# A nanobody against fish interleukin-21, residue by residue

Just short of the C-terminus of interleukin-21 from Cyprinoidei, the carps and their relatives, sits a tyrosine. It lies where a helix gives way to a brief tail, offering both an aromatic ring and exposed backbone. The site around it was the subject of this design run, in which a script mutated a 113-residue nanobody, always working from the running best.

Target sequence: MKASVCFAFAVVCWFAAQAEESPKYLFLKKVMNELDRINNGLETNKSITLNSPTINDLEDCCVKSALNCFQSKVLYLPVVDSKLKTLQKIIQKELLKIVNRVPNCKPKELEKAQCKQCDSYKEVDSQTFVKNLKTLLQKMYAS

Starting nanobody: QVQLVESGGGLVQPGRSLRLSCAASGYIGSFAEMAWYRQAPGKQRELVASIFGRRSTNYADSVKGRFTISRDNGKNTVYLQMNSLKPEDTAVYYCNVALLDYWGQGTQVTVSS

The two are predicted to dock like this:
Amino acid sequence: MKASVCFAFAVVCWFAAQAEESPKYLFLKKVMNELDRINNGLETNKSITLNSPTINDLEDCCVKSALNCFQSKVLYLPVVDSKLKTLQKIIQKELLKIVNRVPNCKPKELEKAQCKQCDSYKEVDSQTFVKNLKTLLQKMYAS
Amino acid sequence: QVQLVESGGGLVQPGRSLRLSCAASGYIGSFAEMAWYRQAPGKQRELVASIFGRRSTNYADSVKGRFTISRDNGKNTVYLQMNSLKPEDTAVYYCNVALLDYWGQGTQVTVSS
């Protein structure tokens, strides 16, 4: 019974009962939905590959540089129409805002992490690129 | 919706230790930033400690060397180990997912002789 738990945790229950998502959560969700639109509009007749960070083995201190790598490459996704090209530019700017919110690691931690340069990541097809970017954003997420 | 539940507060004597826990219901990504804040009566809420991933931590100057933040991703829990407690540490302590602005209900810590 949710009501009995609410008395013990009134503040938490109040937030849950209001069910209003934070603006920062909604921003991340918006970007992921926009990436779905890009994915649905990818040109299938072009064989474009893009450097893509791998997420499963990504070091914490490399999250910022990996997201920067995605941000720098998102404009090269081959989309079918001009509305989607405009959306790519919007997504690029939104990703930069997310990059800027990722905490900086201390210099010694960053040096130890030995983050890959963007061009050192393996190239993948456009659908995989979008999937990898969404996976990274999901890991920064709470729901 | 994610919900955050703090526990582990209480009344302790100066110099003693407490360990606060923040249990999350729902999904918390491994790259989410989590933090502890505190608010003393009549004061503004202040950052105590934050953790990004597993090892990137930051601390308020007033608690450096005494408090340790850590995260157990397997249990979806963040901890604040508070050693060498002082009366000025008396406050309600809140857990937070910093990027998403989700907050717990708070747990009272009272340090008095």

All structures here were computed, and every statement about binding is a prediction drawn from scoring a modelled interface, not a measurement. Numbering runs sequentially along each chain and follows no antibody scheme.

In the starting model, the nanobody's CDR1 ran alongside that tyrosine, the target's Tyr141. CDR2 lay near target Asp60 and Pro103, while CDR3 reached between the tail and the helix carrying target Tyr25.

## CDR1 and the target's tail

The first round, Gly29Arg, was predicted to weaken binding greatly. The binder's Gly29 had formed a main-chain hydrogen bond with target Tyr141, and with arginine there the model found no reliable binding position. Glycine allows close approaches and unusual backbone angles, either of which the loop may have needed.

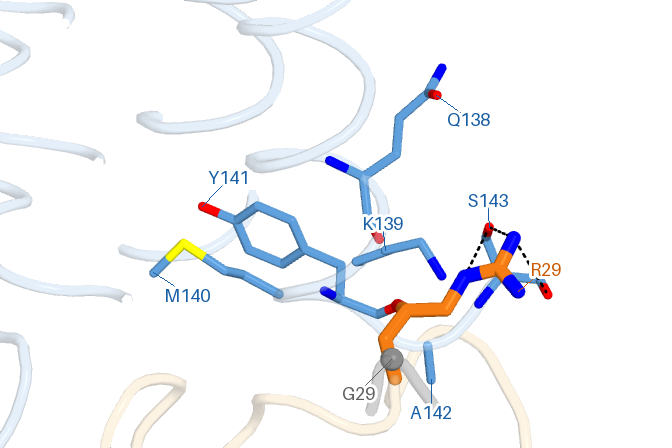
Gly29Arg beside target residues Gln138 to Ser143, with the old side chain in gray, the new one in orange and the target's residues in blue. Here and below, any dashes link polar atoms that lie close in one sampled model; the text goes by what most predictions agree on, which may be fewer bonds.

With Phe31Ala/Tyr102Leu, predicted affinity was far lower. Phe31 in CDR1 had nestled among the target's Leu58, Asp60, Val63, Leu136, Lys139 and Met140, whereas Tyr102 in CDR3 only grazed the target. The variant could not be placed with confidence. Emptying a largely hydrophobic pocket is the likelier cause, though the mutations were not tested apart.

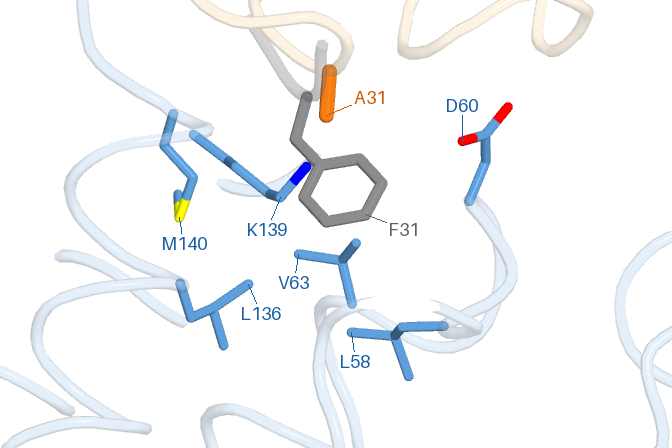
Phe31Ala, laid onto the earlier design's pose, with target Leu58, Val63, Leu136 and Met140.

## Around the CDR3 and CDR1 contacts

Asp101Tyr left predicted affinity about the same. The CDR3 aspartate had brushed target Ser22, and the tyrosine rested more fully against it. A small polar residue probably gave the ring little to bury itself against. The starting design remained the running best.

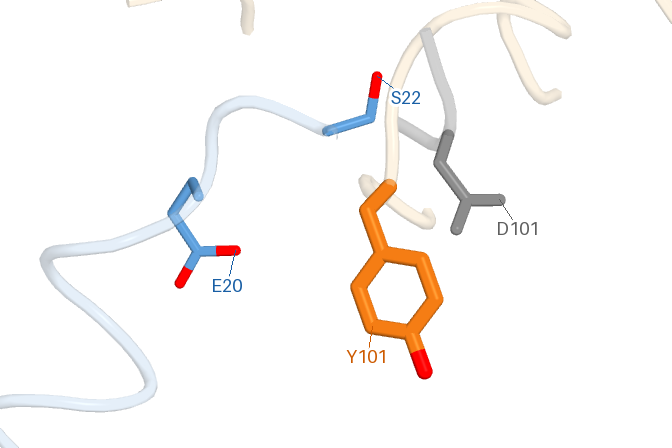
Asp101Tyr near target Glu20 and Ser22.

Phe31Leu/Leu99Ile was inferior by the score. Leu31 kept the main-chain hydrogen bond to target Lys139 and still touched Val63 and Met140, but no longer reached Leu58, Asp60 or Leu136. In CDR3, Ile99 leaned on target Tyr141 in place of Arg101 and Met140. The binder's Arg55 gained a salt bridge to target Glu59 and a backbone hydrogen bond to Asp60, which apparently did not make up for the altered packing.

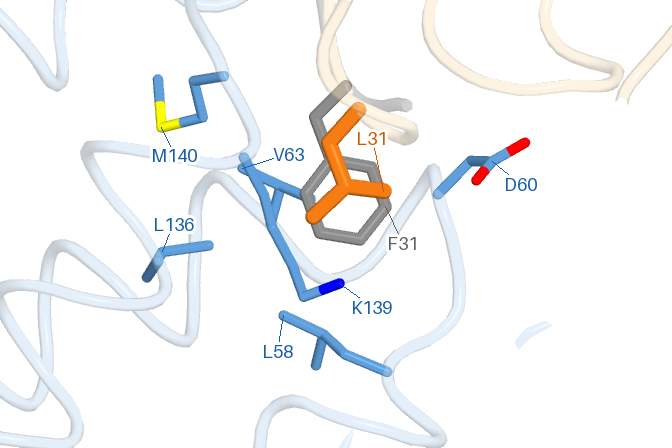
Phe31Leu with target Leu58, Asp60, Val63, Leu136, Lys139 and Met140.

The next round, Gly29Tyr/Tyr102Glu, brought a steep fall in predicted affinity. It put a bulky ring where glycine had bonded to target Tyr141, and an acid where the CDR3 tyrosine had skimmed target Glu21 and Tyr25. No dependable pose emerged. Crowding in CDR1 would fit the arginine result, although charge repulsion near Glu21 may also have contributed.

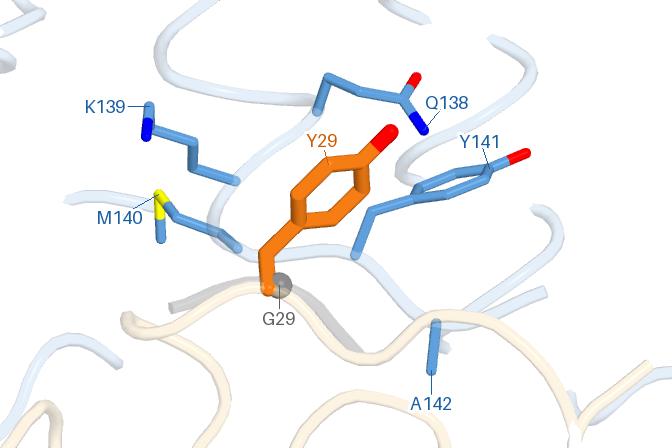
Gly29Tyr, overlaid on the earlier design's pose, beside target residues Gln138 to Ala142.

## The flanks of CDR1 and the edge of CDR2

Tyr27Lys/Ser56Arg was predicted to weaken binding sharply. In CDR1, Tyr27 had lain against target Gln138 and Tyr141 and hydrogen-bonded to the Gln138 backbone. Lysine kept only the main-chain bond to Ser143. In CDR2, Arg56 did much more than the serine, meeting target Cys61, Pro103 and Cys105 and bonding to the backbone of Pro103 and Asn104. Losing the ring may have outweighed these gains, but the pair leaves that unresolved.

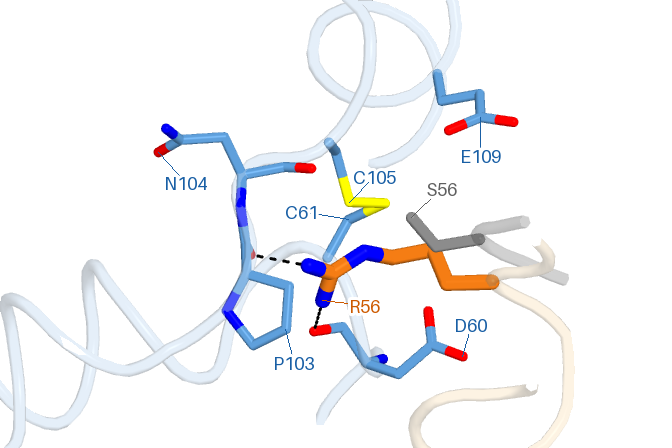
Ser56Arg with target Cys61, Pro103, Asn104, Cys105 and Glu109.

Ile28Ala/Phe31Tyr was also far inferior by the score, and its placement was uncertain. The binder's Ile28 had made only glancing contact with target Tyr141 and Ala142. Tyr31 added a hydroxyl to the ring that had sat by target Leu58, Val63 and Leu136. Burying a polar group there could be costly, or trimming Ile28 could have unsettled the loop.

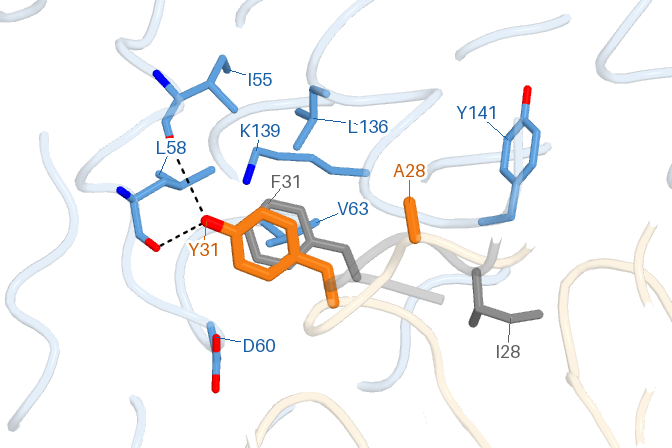
Phe31Tyr and Ile28Ala with target Ile55, Leu58, Val63, Leu136 and Tyr141.

## The base of CDR1

Predicted affinity was higher with Ala32Leu/Tyr102Ile, which became the running best. Ala32 had offered a main-chain hydrogen bond to target Lys139. Leu32 instead laid its side chain against Met140 and Tyr141, natural partners for a hydrophobic group. Ile102 stayed at the margin, near target Ser22 and Tyr25.

The surroundings shifted too. The binder's Gln1 picked up contacts with target Glu20, Glu21 and Ser22, while Tyr27 let go of Gln138 and Phe31 of Met140. The leucine is an appealing explanation, but the gain belongs to the pair.

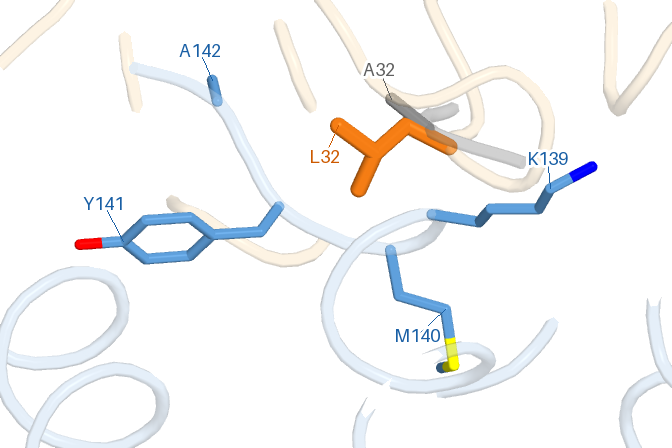
Ala32Leu beside target Lys139, Met140, Tyr141 and Ala142.

Met34Ile, added on top, was predicted to strengthen binding and was carried forward. Neither residue made lasting contact with the target, so the contacts do not explain the result. This position usually faces the nanobody's core, where a stiffer, branched side chain might steady CDR1.

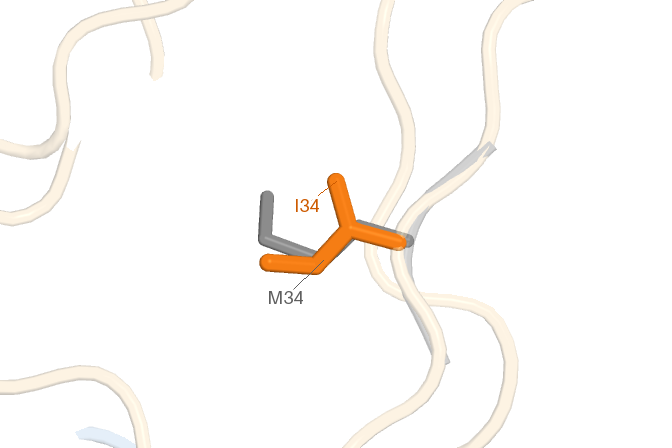
Met34Ile, with no target residue close enough to be drawn.

## CDR3 between the helices

Gly26Ala/Leu100Glu was predicted to weaken binding severely. Gly26 in CDR1 had only skirted target Ser143. Leu100 in CDR3, however, had been tucked among target Tyr25, Leu28, Tyr141 and Ala142, with its backbone bonded to Ser22. The model could not settle on a pose for the variant. A carboxylate is a poor match for such greasy surroundings, which makes it the main suspect.

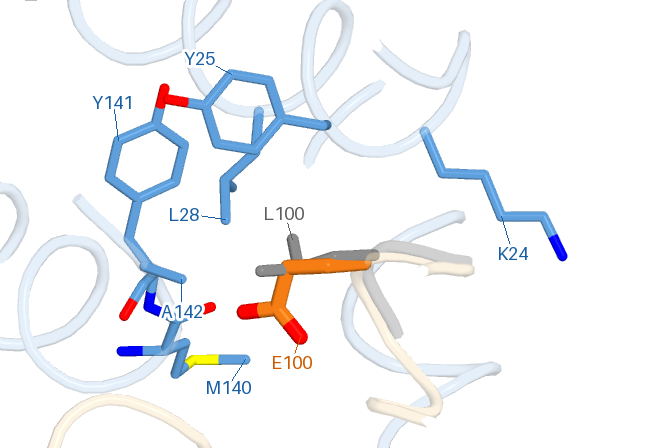
Leu100Glu, placed on the earlier design's pose, among target Tyr25, Leu28, Tyr141 and Ala142.

For Tyr27Phe/Leu100Pro, predicted affinity was much lower, again without a trustworthy pose. By then the binder's Tyr27 held the target through its main chain, at Ser143, so dropping its hydroxyl looked mild. Proline has less reach than leucine, restricts the backbone and lacks an amide hydrogen. It may have disrupted both the packing and the bond to target Ser22.

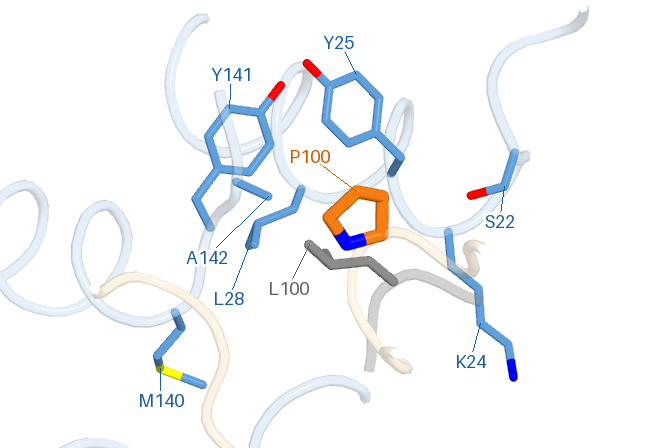
Leu100Pro, superimposed on the earlier design's pose, with target Ser22, Tyr25, Leu28 and Tyr141.

Leu99Glu on its own was far inferior by the score. The leucine had rested on target Arg101 and Met140, with a backbone hydrogen bond to the arginine. Glutamate might have seemed a good partner for that positive charge, yet no convincing complex formed. The binder probably needed nonpolar contact with the methionine and the arginine's hydrocarbon stem.

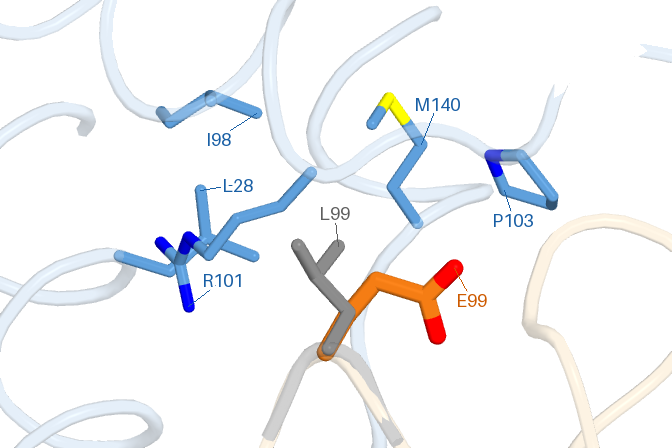
Leu99Glu, laid onto the earlier design's pose, near target Leu28, Ile98, Arg101 and Met140.

## CDR2 and the start of CDR3

Ser56His/Ala98Pro was superior by the score and took over as the running best. In the preceding design, Ser56 had hydrogen-bonded to target Glu109. Histidine kept that bond and set its ring against Asp60, Cys61, Cys105 and Glu109. Ala98 had lacked a steady partner, whereas the backbone of Pro98 accepted a hydrogen bond from target Arg101. Broader packing, a stiffer CDR3 or both could account for the gain.

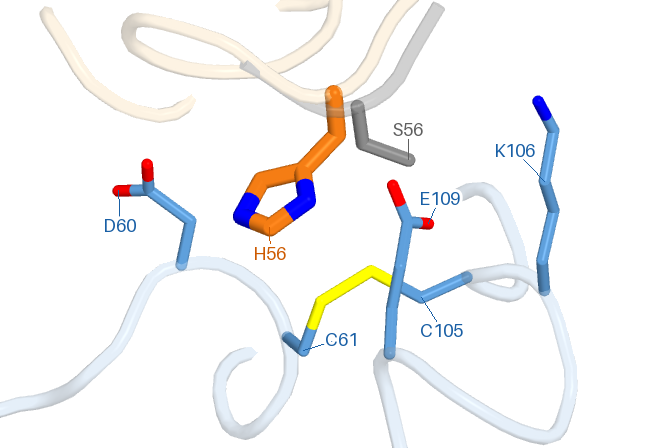
Ser56His with target Asp60, Cys61, Cys105, Lys106 and Glu109.

Phe52Leu/Leu100Ile lowered predicted affinity by a wide margin. In CDR2, Phe52 had spanned target Asp60, Val63, Pro103 and Cys105, but leucine reached only Pro103. Ile100 retained target Ser22, Tyr25 and Ala142 and picked up Lys24, while losing Leu28 and Tyr141. The binder's Gln105 also came away from target Trp14. Both mutations preserved hydrophobicity, suggesting that size and shape mattered in at least one of these spots.

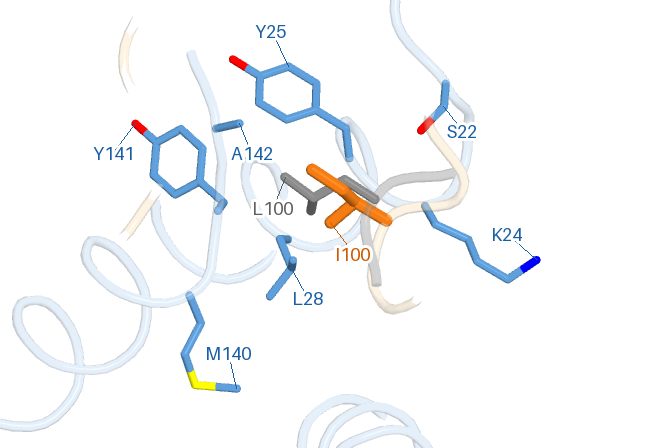
Leu100Ile among target Lys24, Tyr25, Leu28, Tyr141 and Ala142.

## The loops on either side of Tyr141

Gly29Ser was predicted to weaken binding. Serine touched target Lys139 and hydrogen-bonded to its backbone, but the glycine's bond to Tyr141 disappeared. So did the main-chain bonds from the binder's Tyr27 to Ser143, and from Ser30 and Phe31 to Lys139. New contacts, Leu32 with target Ala142 and His56 with target Asp60, did not compensate. Even a small side chain seemed to push CDR1 out of alignment, consistent with the heavier losses for larger ones.

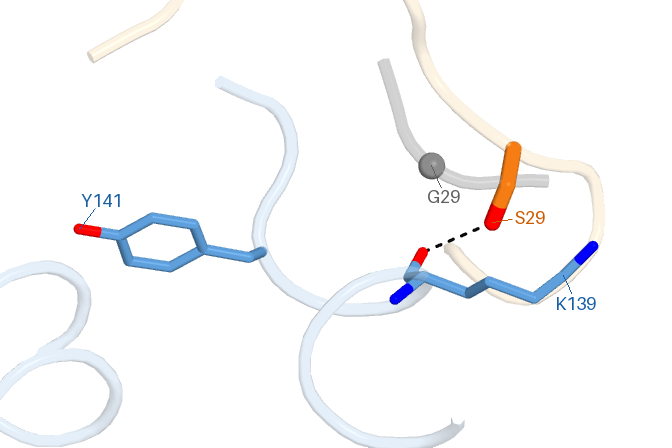
Gly29Ser beside target Lys139 and Tyr141.

With Leu100Phe, predicted affinity was far lower. The ring kept target Tyr25, Leu28 and Tyr141, and the backbone bond to Ser22 survived, but contact moved from Ala142 to Lys24. Next door, the binder's Leu99 lost target Met140 and Asp101 lost target Lys24. The larger side chain may have displaced its neighbors, reinforcing the impression that this pocket suited leucine's shape.

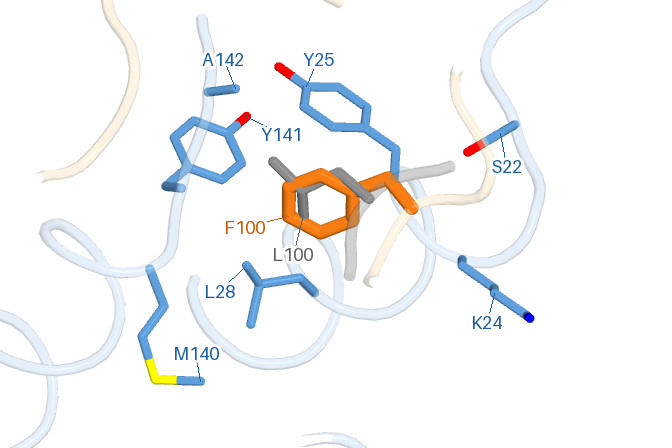
Leu100Phe with target Lys24, Tyr25, Leu28, Met140, Tyr141 and Ala142.

## What this target wants

The best design overall carried Ala32Leu/Met34Ile/Ser56His/Ala98Pro/Tyr102Ile. Its predicted affinity was far higher than that of the starting nanobody, and its interface was modelled with confidence.

Final nanobody: QVQLVESGGGLVQPGRSLRLSCAASGYIGSFLEIAWYRQAPGKQRELVASIFGRRHTNYADSVKGRFTISRDNGKNTVYLQMNSLKPEDTAVYYCNVPLLDIWGQGTQVTVSS

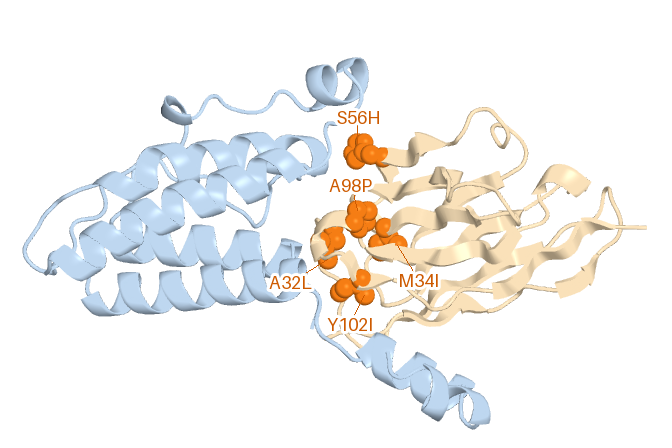
The whole final complex, with the target in pale blue, the binder in pale orange and the side chains that differ from the start as orange spheres.

The predictions favor a CDR1 that pairs its backbone with target Lys139, Tyr141 and Ser143, with glycine at binder position 29. Beside it, they favor Phe31 in the pocket of target Leu58, Val63 and Leu136, though its replacements were tried only alongside other mutations. In CDR3, they favor Leu99 against target Arg101 and Met140, and Leu100 among Tyr25, Leu28, Tyr141 and Ala142. In CDR2, the preferred design kept the ring of Phe52 across target Val63 and Pro103.

The modelled gains came from around these anchors. Ile34 helped by itself, without touching the target. Hydrophobic Leu32 arrived together with Ile102, and His56, which both packed and hydrogen-bonded, arrived with Pro98, so each pair shares its credit.

The predictions argue against adding a side chain at binder position 29, putting acids at 99 or 100, and assuming that one hydrophobic residue can stand in for another at 31, 52 or 100. New contacts tended not to pay when the established backbone pairing or pocket fit was lost in exchange.